User: The target is an acylphosphatase from Psychrosphaera: MKTYKYIVTGKVQGVWFRKNTKQIATQLGMTGYANNLVTGQVKVMATGTDEQHKELKAFLHVGSENAEVQTVDTEEMPQTSFEDFTTG

The starting design is an 88-residue minibinder: DDKYLEIFIIRDEEGDYVIVIRVVDRGIVQGYLIFVAKNEDEVYNVLKNLKYPVEVTKELVKEFIKADKILGPIKGNRLKLKPIFKNQ

Folding the sequences together gives this model.
Amino acid sequence: MKTYKYIVTGKVQGVWFRKNTKQIATQLGMTGYANNLVTGQVKVMATGTDEQHKELKAFLHVGSENAEVQTVDTEEMPQTSFEDFTTG
Amino acid sequence: DDKYLEIFIIRDEEGDYVIVIRVVDRGIVQGYLIFVAKNEDEVYNVLKNLKYPVEVTKELVKEFIKADKILGPIKGNRLKLKPIFKNQ
């Protein structure tokens, strides 16, 4: 299990991006959160297996239907336990 | 069109292909399917074995992957793929 921070840049707020990210992460069995940043980016913290991260990262590049993802910046973080996957 | 799949293929850093499929019915996203494939032949096999009939050939898959884009053949109730650019 590893924890990664994903900073998603683009048209990613107000387009259901966080909601879809929560749905996918939960479907994969991951925990963490997806939060809007004041910069217009979305910060995703997720804990899961390497395979789950591979799948989540691919979704983050695709984005929700009306999202326009420019970049997904990835950083490994100290392993962190979360109870579920939330949005904020 | 009432039913279609939007299929995205992302090549990860390890050279694996992650196939993200957005399922759309009557203009409403129903959910996502995500598959990991090790090579172009496995990508083709995933697409060929989807529940919906897919008008896809090995040549289309190769062009799709070679162009480093996500492409969609076919409008209708079957399969609709959309290109994206890999600027990530």

How does it sit on the target?

Advisor: All structures and binding outcomes here are computed, not measured. The binder lays three strands across the target's helices. Its Phe8, Ile10, Val18 and Val20 cover target Ala58 and Val62, its Tyr32 meets Ile24 and Phe59, and its Ile34 and Val36 lie against Glu55. At one edge, binder Asp12, Glu14 and Asp16 form salt bridges with target Lys54. At the other, binder Arg22 reaches the target loop holding Gly63 and Glu65.

User: The first step is V36Q, at a valine touching target Glu51, Lys54 and Glu55. My budget covers only predicted gains in binding. Does it qualify?

Advisor: It doesn't; predicted binding goes down. Gln36 hydrogen-bonds to Glu51 and Glu55, but binder Asp12 and Asp16 lose their salt bridges to Lys54, which may outweigh the new bonds.

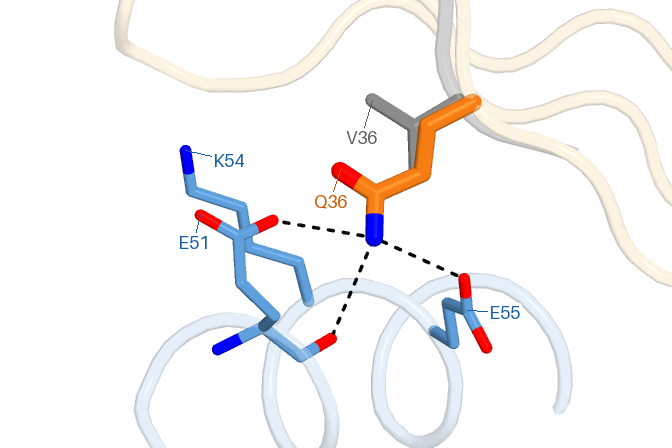
V36Q beside target Glu51, Lys54 and Glu55, with the old side chain gray, the new one orange and target residues blue. Only one of the repeated predictions is pictured each time, with dashes for its possible hydrogen bonds; only those that persist from model to model count as bonds in the text.

User: Binder Phe8 rests on target Val62, while Asn87 has no lasting contact. Is binding enhanced by F8W with N87S?

Advisor: No, it is predicted to be essentially unaltered. Trp8 still meets Val62 and Ser87 stays free, so the larger ring seems to find nothing extra.

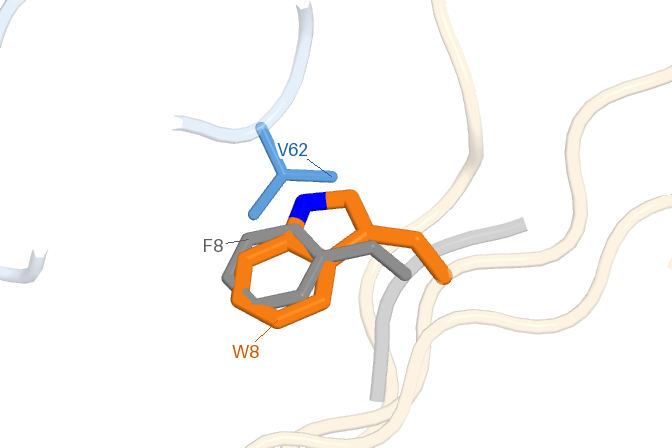
F8W beside target Val62.

User: Comment on whether I34R favours or disfavours binding. This third-strand isoleucine lies against target Glu55.

Advisor: It strongly disfavours predicted binding. Arg34 forms a salt bridge with Glu55 and reaches target Ile24 and Leu28, while binder Tyr32 loses its backbone hydrogen bond to target Gln27. Putting a charge beside hydrophobic residues may cost more than the salt bridge returns.

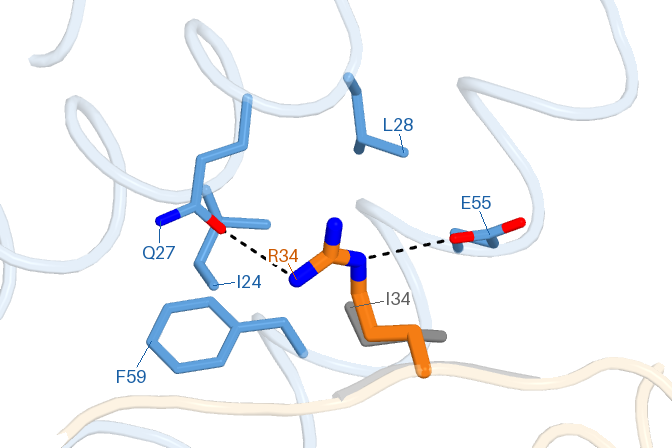
I34R among target Ile24, Gln27, Leu28 and Glu55.

User: Arg22, on the binder's second strand, hydrogen-bonds to the backbone of target Gly63 and leans on Glu65. Does R22Q qualify for my budget?

Advisor: It doesn't; computed binding drops sharply, and no reliable bound arrangement emerges. Glutamine is shorter and neutral, so it probably cannot hold that loop as arginine does.

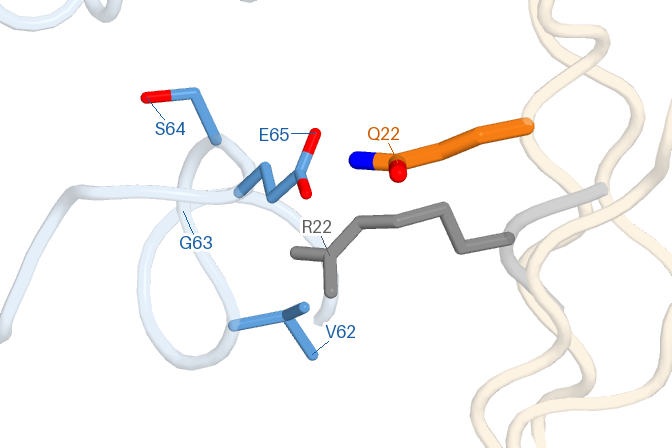
R22Q near target Gly63, Ser64 and Glu65.

User: Is binding enhanced when R22L puts leucine at that same loop contact?

Advisor: No, it is predicted to be greatly diminished, and the binder's placement becomes uncertain. Leucine's side chain cannot donate a hydrogen bond to Gly63, and hydrophobic bulk is apparently no replacement.

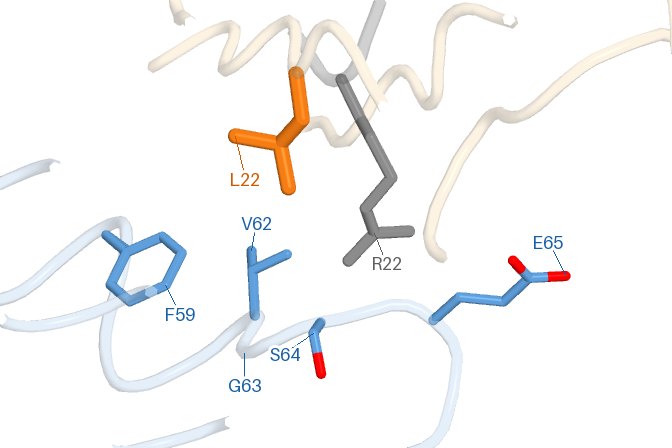
R22L near target Phe59, Gly63 and Glu65.

User: Binder Glu14 pairs with target Lys54 from a loop, and Tyr32 sits against target Ile24 and Phe59. Does E14L with Y32Q favour binding?

Advisor: The pair heavily disfavours modelled binding, leaving no trustworthy docking. It removes both an acid and an aromatic ring, and either loss could be responsible.

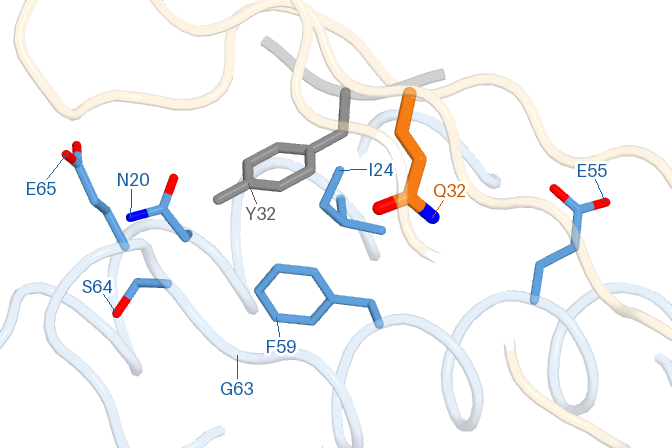
Y32Q near target Asn20, Ile24 and Phe59.

User: F8V with Y32W changes the rings that touch target Val62, Ile24 and Phe59. Is that worth my budget?

Advisor: It isn't; predicted binding falls steeply. Val8 keeps Val62, and Trp32 keeps its partners while adding a hydrogen bond to target Asn20. However, the binder shifts, parting its Arg22 from Gly63 and its Val29 from Glu65. Losing that loop may be the cause, though neither substitution can be singled out.

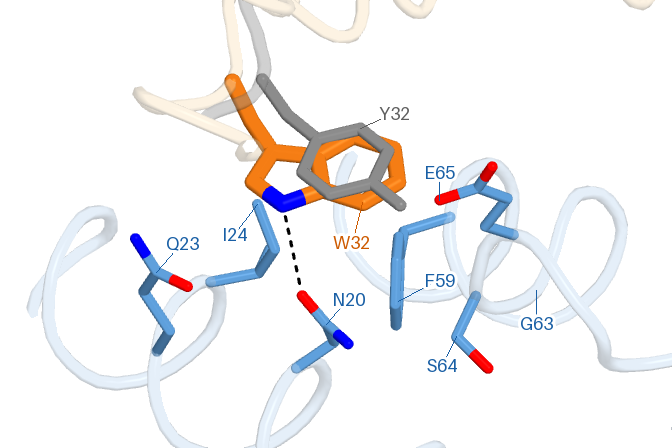
Y32W near target Asn20, Ile24, Phe59 and Gly63.

User: Binder Val20 covers target Ala58 and Val62, and Ile34 touches Glu55. Is binding enhanced by V20W with I34H?

Advisor: No, it is much diminished in the prediction. Trp20 additionally reaches target Ile24, Glu55 and Phe59, His34 touches Leu28, and both hydrogen-bond to Glu55. Binder Tyr32 trades its bond to Gln27 for one to Asn20. The added contacts don't explain the decline; crowding or burial of a polar group might.

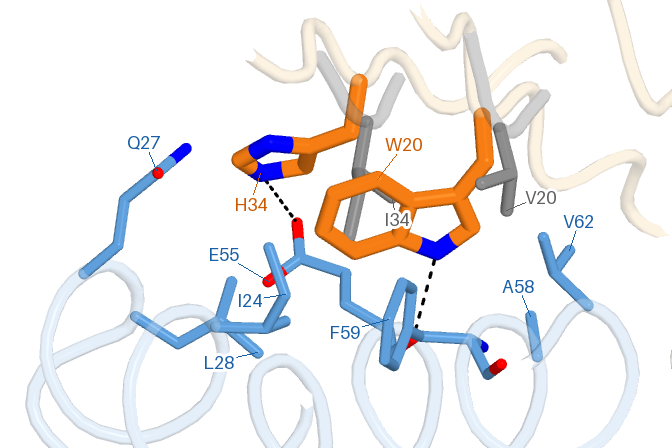
V20W and I34H among target Ile24, Leu28, Glu55, Ala58 and Phe59.

User: Comment on I34Q, which replaces the isoleucine against target Glu55 with a neutral amide.

Advisor: It strongly disfavours computed binding, and the binder finds no dependable position. Since arginine also fares poorly, this site probably needs a nonpolar side chain, perhaps helped by isoleucine's preference for strands.

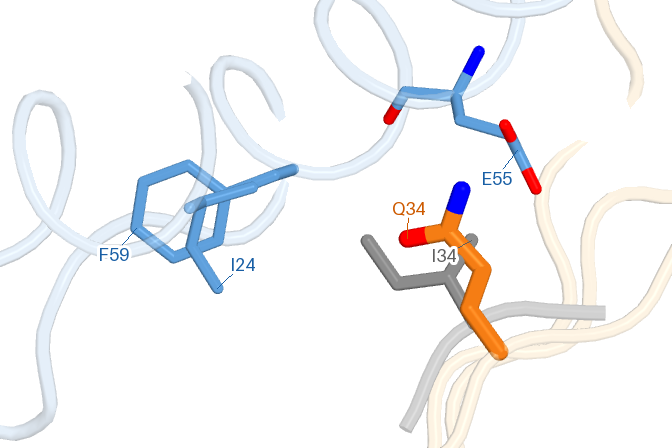
I34Q laid onto the earlier design's pose, near target Ile24, Glu55 and Phe59.

User: The next step combines I34R, at that Glu55 contact, with Q88H, where the binder's terminal glutamine grazes target Gln70. Does it qualify?

Advisor: It doesn't; expected binding goes far down. Arg34 again pairs with Glu55 beside Ile24 and Leu28, and it bonds to Gln27 while Tyr32 loses its own bond there. His88 has no stable partner, and binder Ile74 meets target His61. I34R alone does similar damage, making it the likely cause.

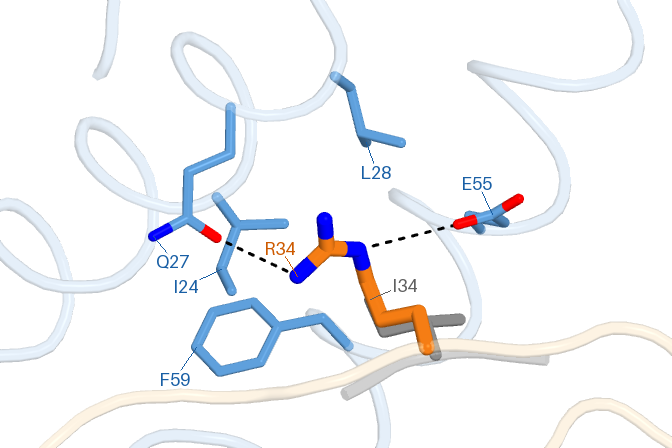
I34R beside target Ile24, Gln27, Leu28 and Glu55.

User: Ile10, on the binder's first strand, touches target Ala58. Is binding enhanced by I10M together with the same terminal Q88H?

Advisor: No, predicted binding is about the same. Met10 keeps Ala58 and extends to Val62, while His88 remains free. The position seems to tolerate another hydrophobic side chain.

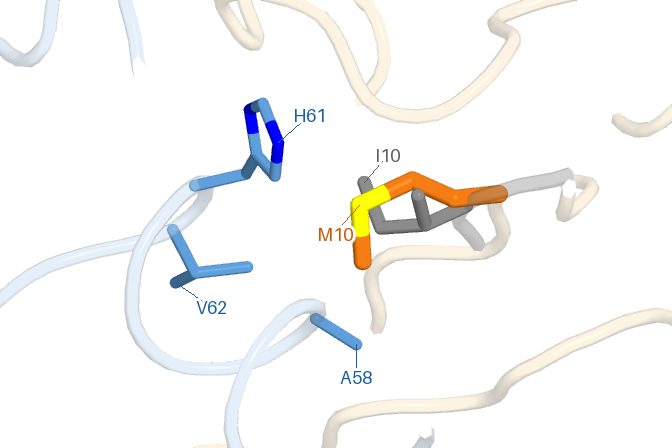
I10M near target Ala58, His61 and Val62.

User: Does R22H, at the arginine holding target Gly63 and Glu65, favour or disfavour binding?

Advisor: It markedly disfavours modelled binding. His22 only brushes Val62 and Gly63, and new contacts from binder Tyr32 to target Asn20 and Gln23 don't compensate. Histidine presumably lacks arginine's reach to the loop backbone.

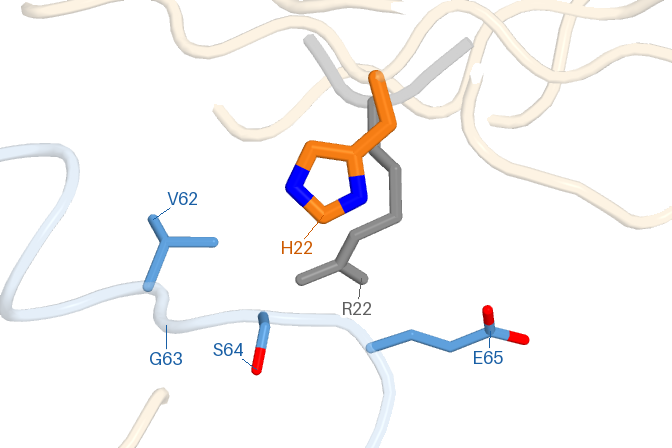
R22H near target Val62, Gly63 and Glu65.

User: Neither Leu71, in the binder's second helix, nor Pro83, in its fourth strand, consistently touches the target. Does L71H with P83L earn a place in my budget?

Advisor: It qualifies; predicted binding goes up, and this variant replaces the starting design as the running best. Neither new residue engages the target, so contacts don't explain the gain. Replacing proline might make the strand more regular, but the two effects cannot be separated.

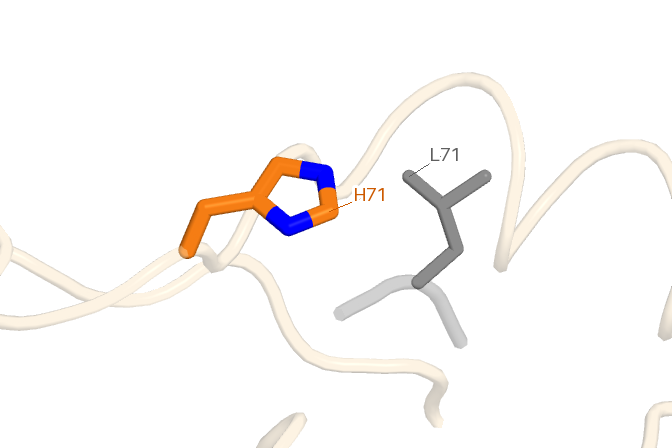
L71H, with the old binder laid onto the new pose and no target residue close enough to draw.

User: On that background, is binding enhanced by Y17N? This second-strand tyrosine has no persistent target contact.

Advisor: Yes, it is predicted to be enhanced, and Y17N joins the running best. Asn17 also stays off the target, but binder Ile10 now touches target His61. A small adjustment of the sheet is a possible explanation.

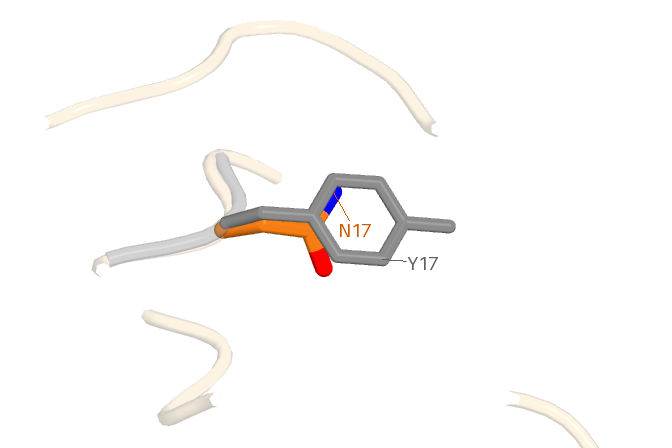
Y17N, with no target residue near enough to show.

User: Comment on D16K with R22M. Binder Asp16 pairs with target Lys54, and Arg22 holds the Gly63 backbone.

Advisor: The pair strongly disfavours predicted binding relative to the running best, and no convincing complex forms. Lys16 may repel Lys54, and methionine cannot supply arginine's hydrogen bond. The other Arg22 substitutions suggest that loss could suffice, so the share of D16K is unknown.

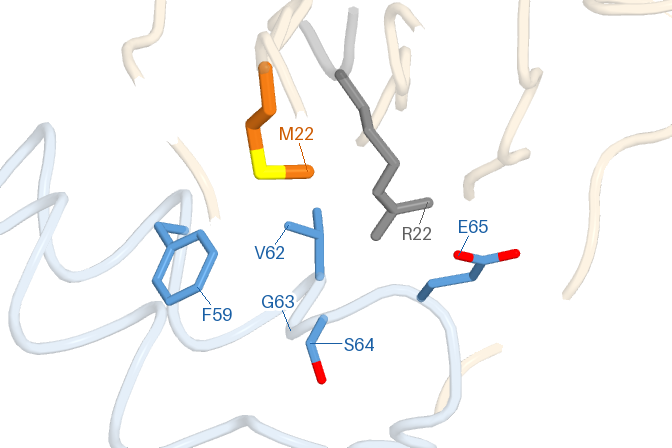
R22M near target Phe59, Gly63 and Glu65.

User: Asn77, in a binder loop, lightly brushes target Glu68. Does N77D qualify?

Advisor: It doesn't; computed binding falls far below the running best. Asp77 keeps no regular contact, and binder Lys38 ends up near target Lys54. Repulsion between those lysines, or between Asp77 and Glu68, may contribute.

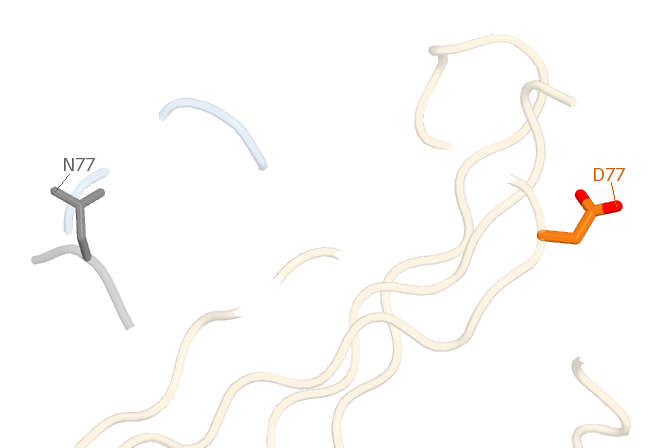
N77D, with the old binder laid onto the new pose and no target residue within drawing range.

User: Which design comes out best overall?

Advisor: The one carrying Y17N, L71H and P83L: DDKYLEIFIIRDEEGDNVIVIRVVDRGIVQGYLIFVAKNEDEVYNVLKNLKYPVEVTKELVKEFIKADKIHGPIKGNRLKLKLIFKNQ

It is predicted to bind far better than the start, with a confidently modelled interface, although none of its substituted residues steadily touches the target.

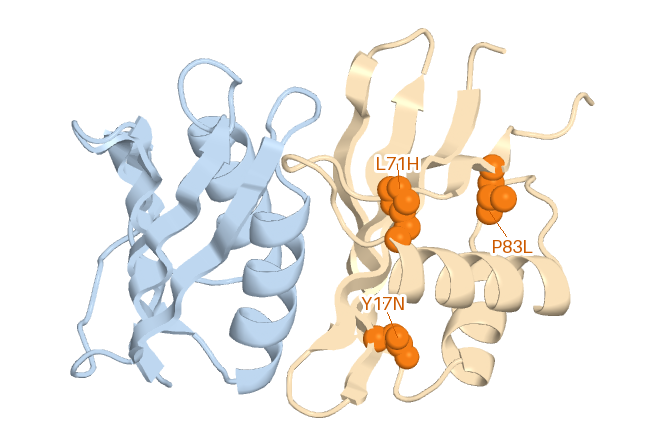
The final complex, with the target pale blue, the binder pale orange and the side chains from Y17N, L71H and P83L as orange spheres.

User: What does this target want from a binder?

Advisor: The predictions favour a hydrophobic sheet face with charged anchors at its edges. Binder Phe8, Ile10, Val18 and Val20 cover the target helix around Ala58 and Val62, with tryptophan tolerated at position 8 and methionine at 10. Binder Tyr32 supplies a ring for target Ile24 and Phe59, while nonpolar Ile34 and Val36 suit the surface at Glu55 despite its charge. For anchors, the predictions favour arginine at binder position 22, reaching the Gly63 backbone, and they retain acids at 12, 14 and 16 around target Lys54, though no step isolates those acids.

The predicted gains come from positions outside the contact face, with that face kept intact. The predictions argue against replacing Arg22, putting polar side chains at 34 or 36 even when they add hydrogen bonds, and placing an acid at 77. Less certainly, since the evidence comes from paired substitutions, they also argue against enlarging Val20 or replacing Tyr32.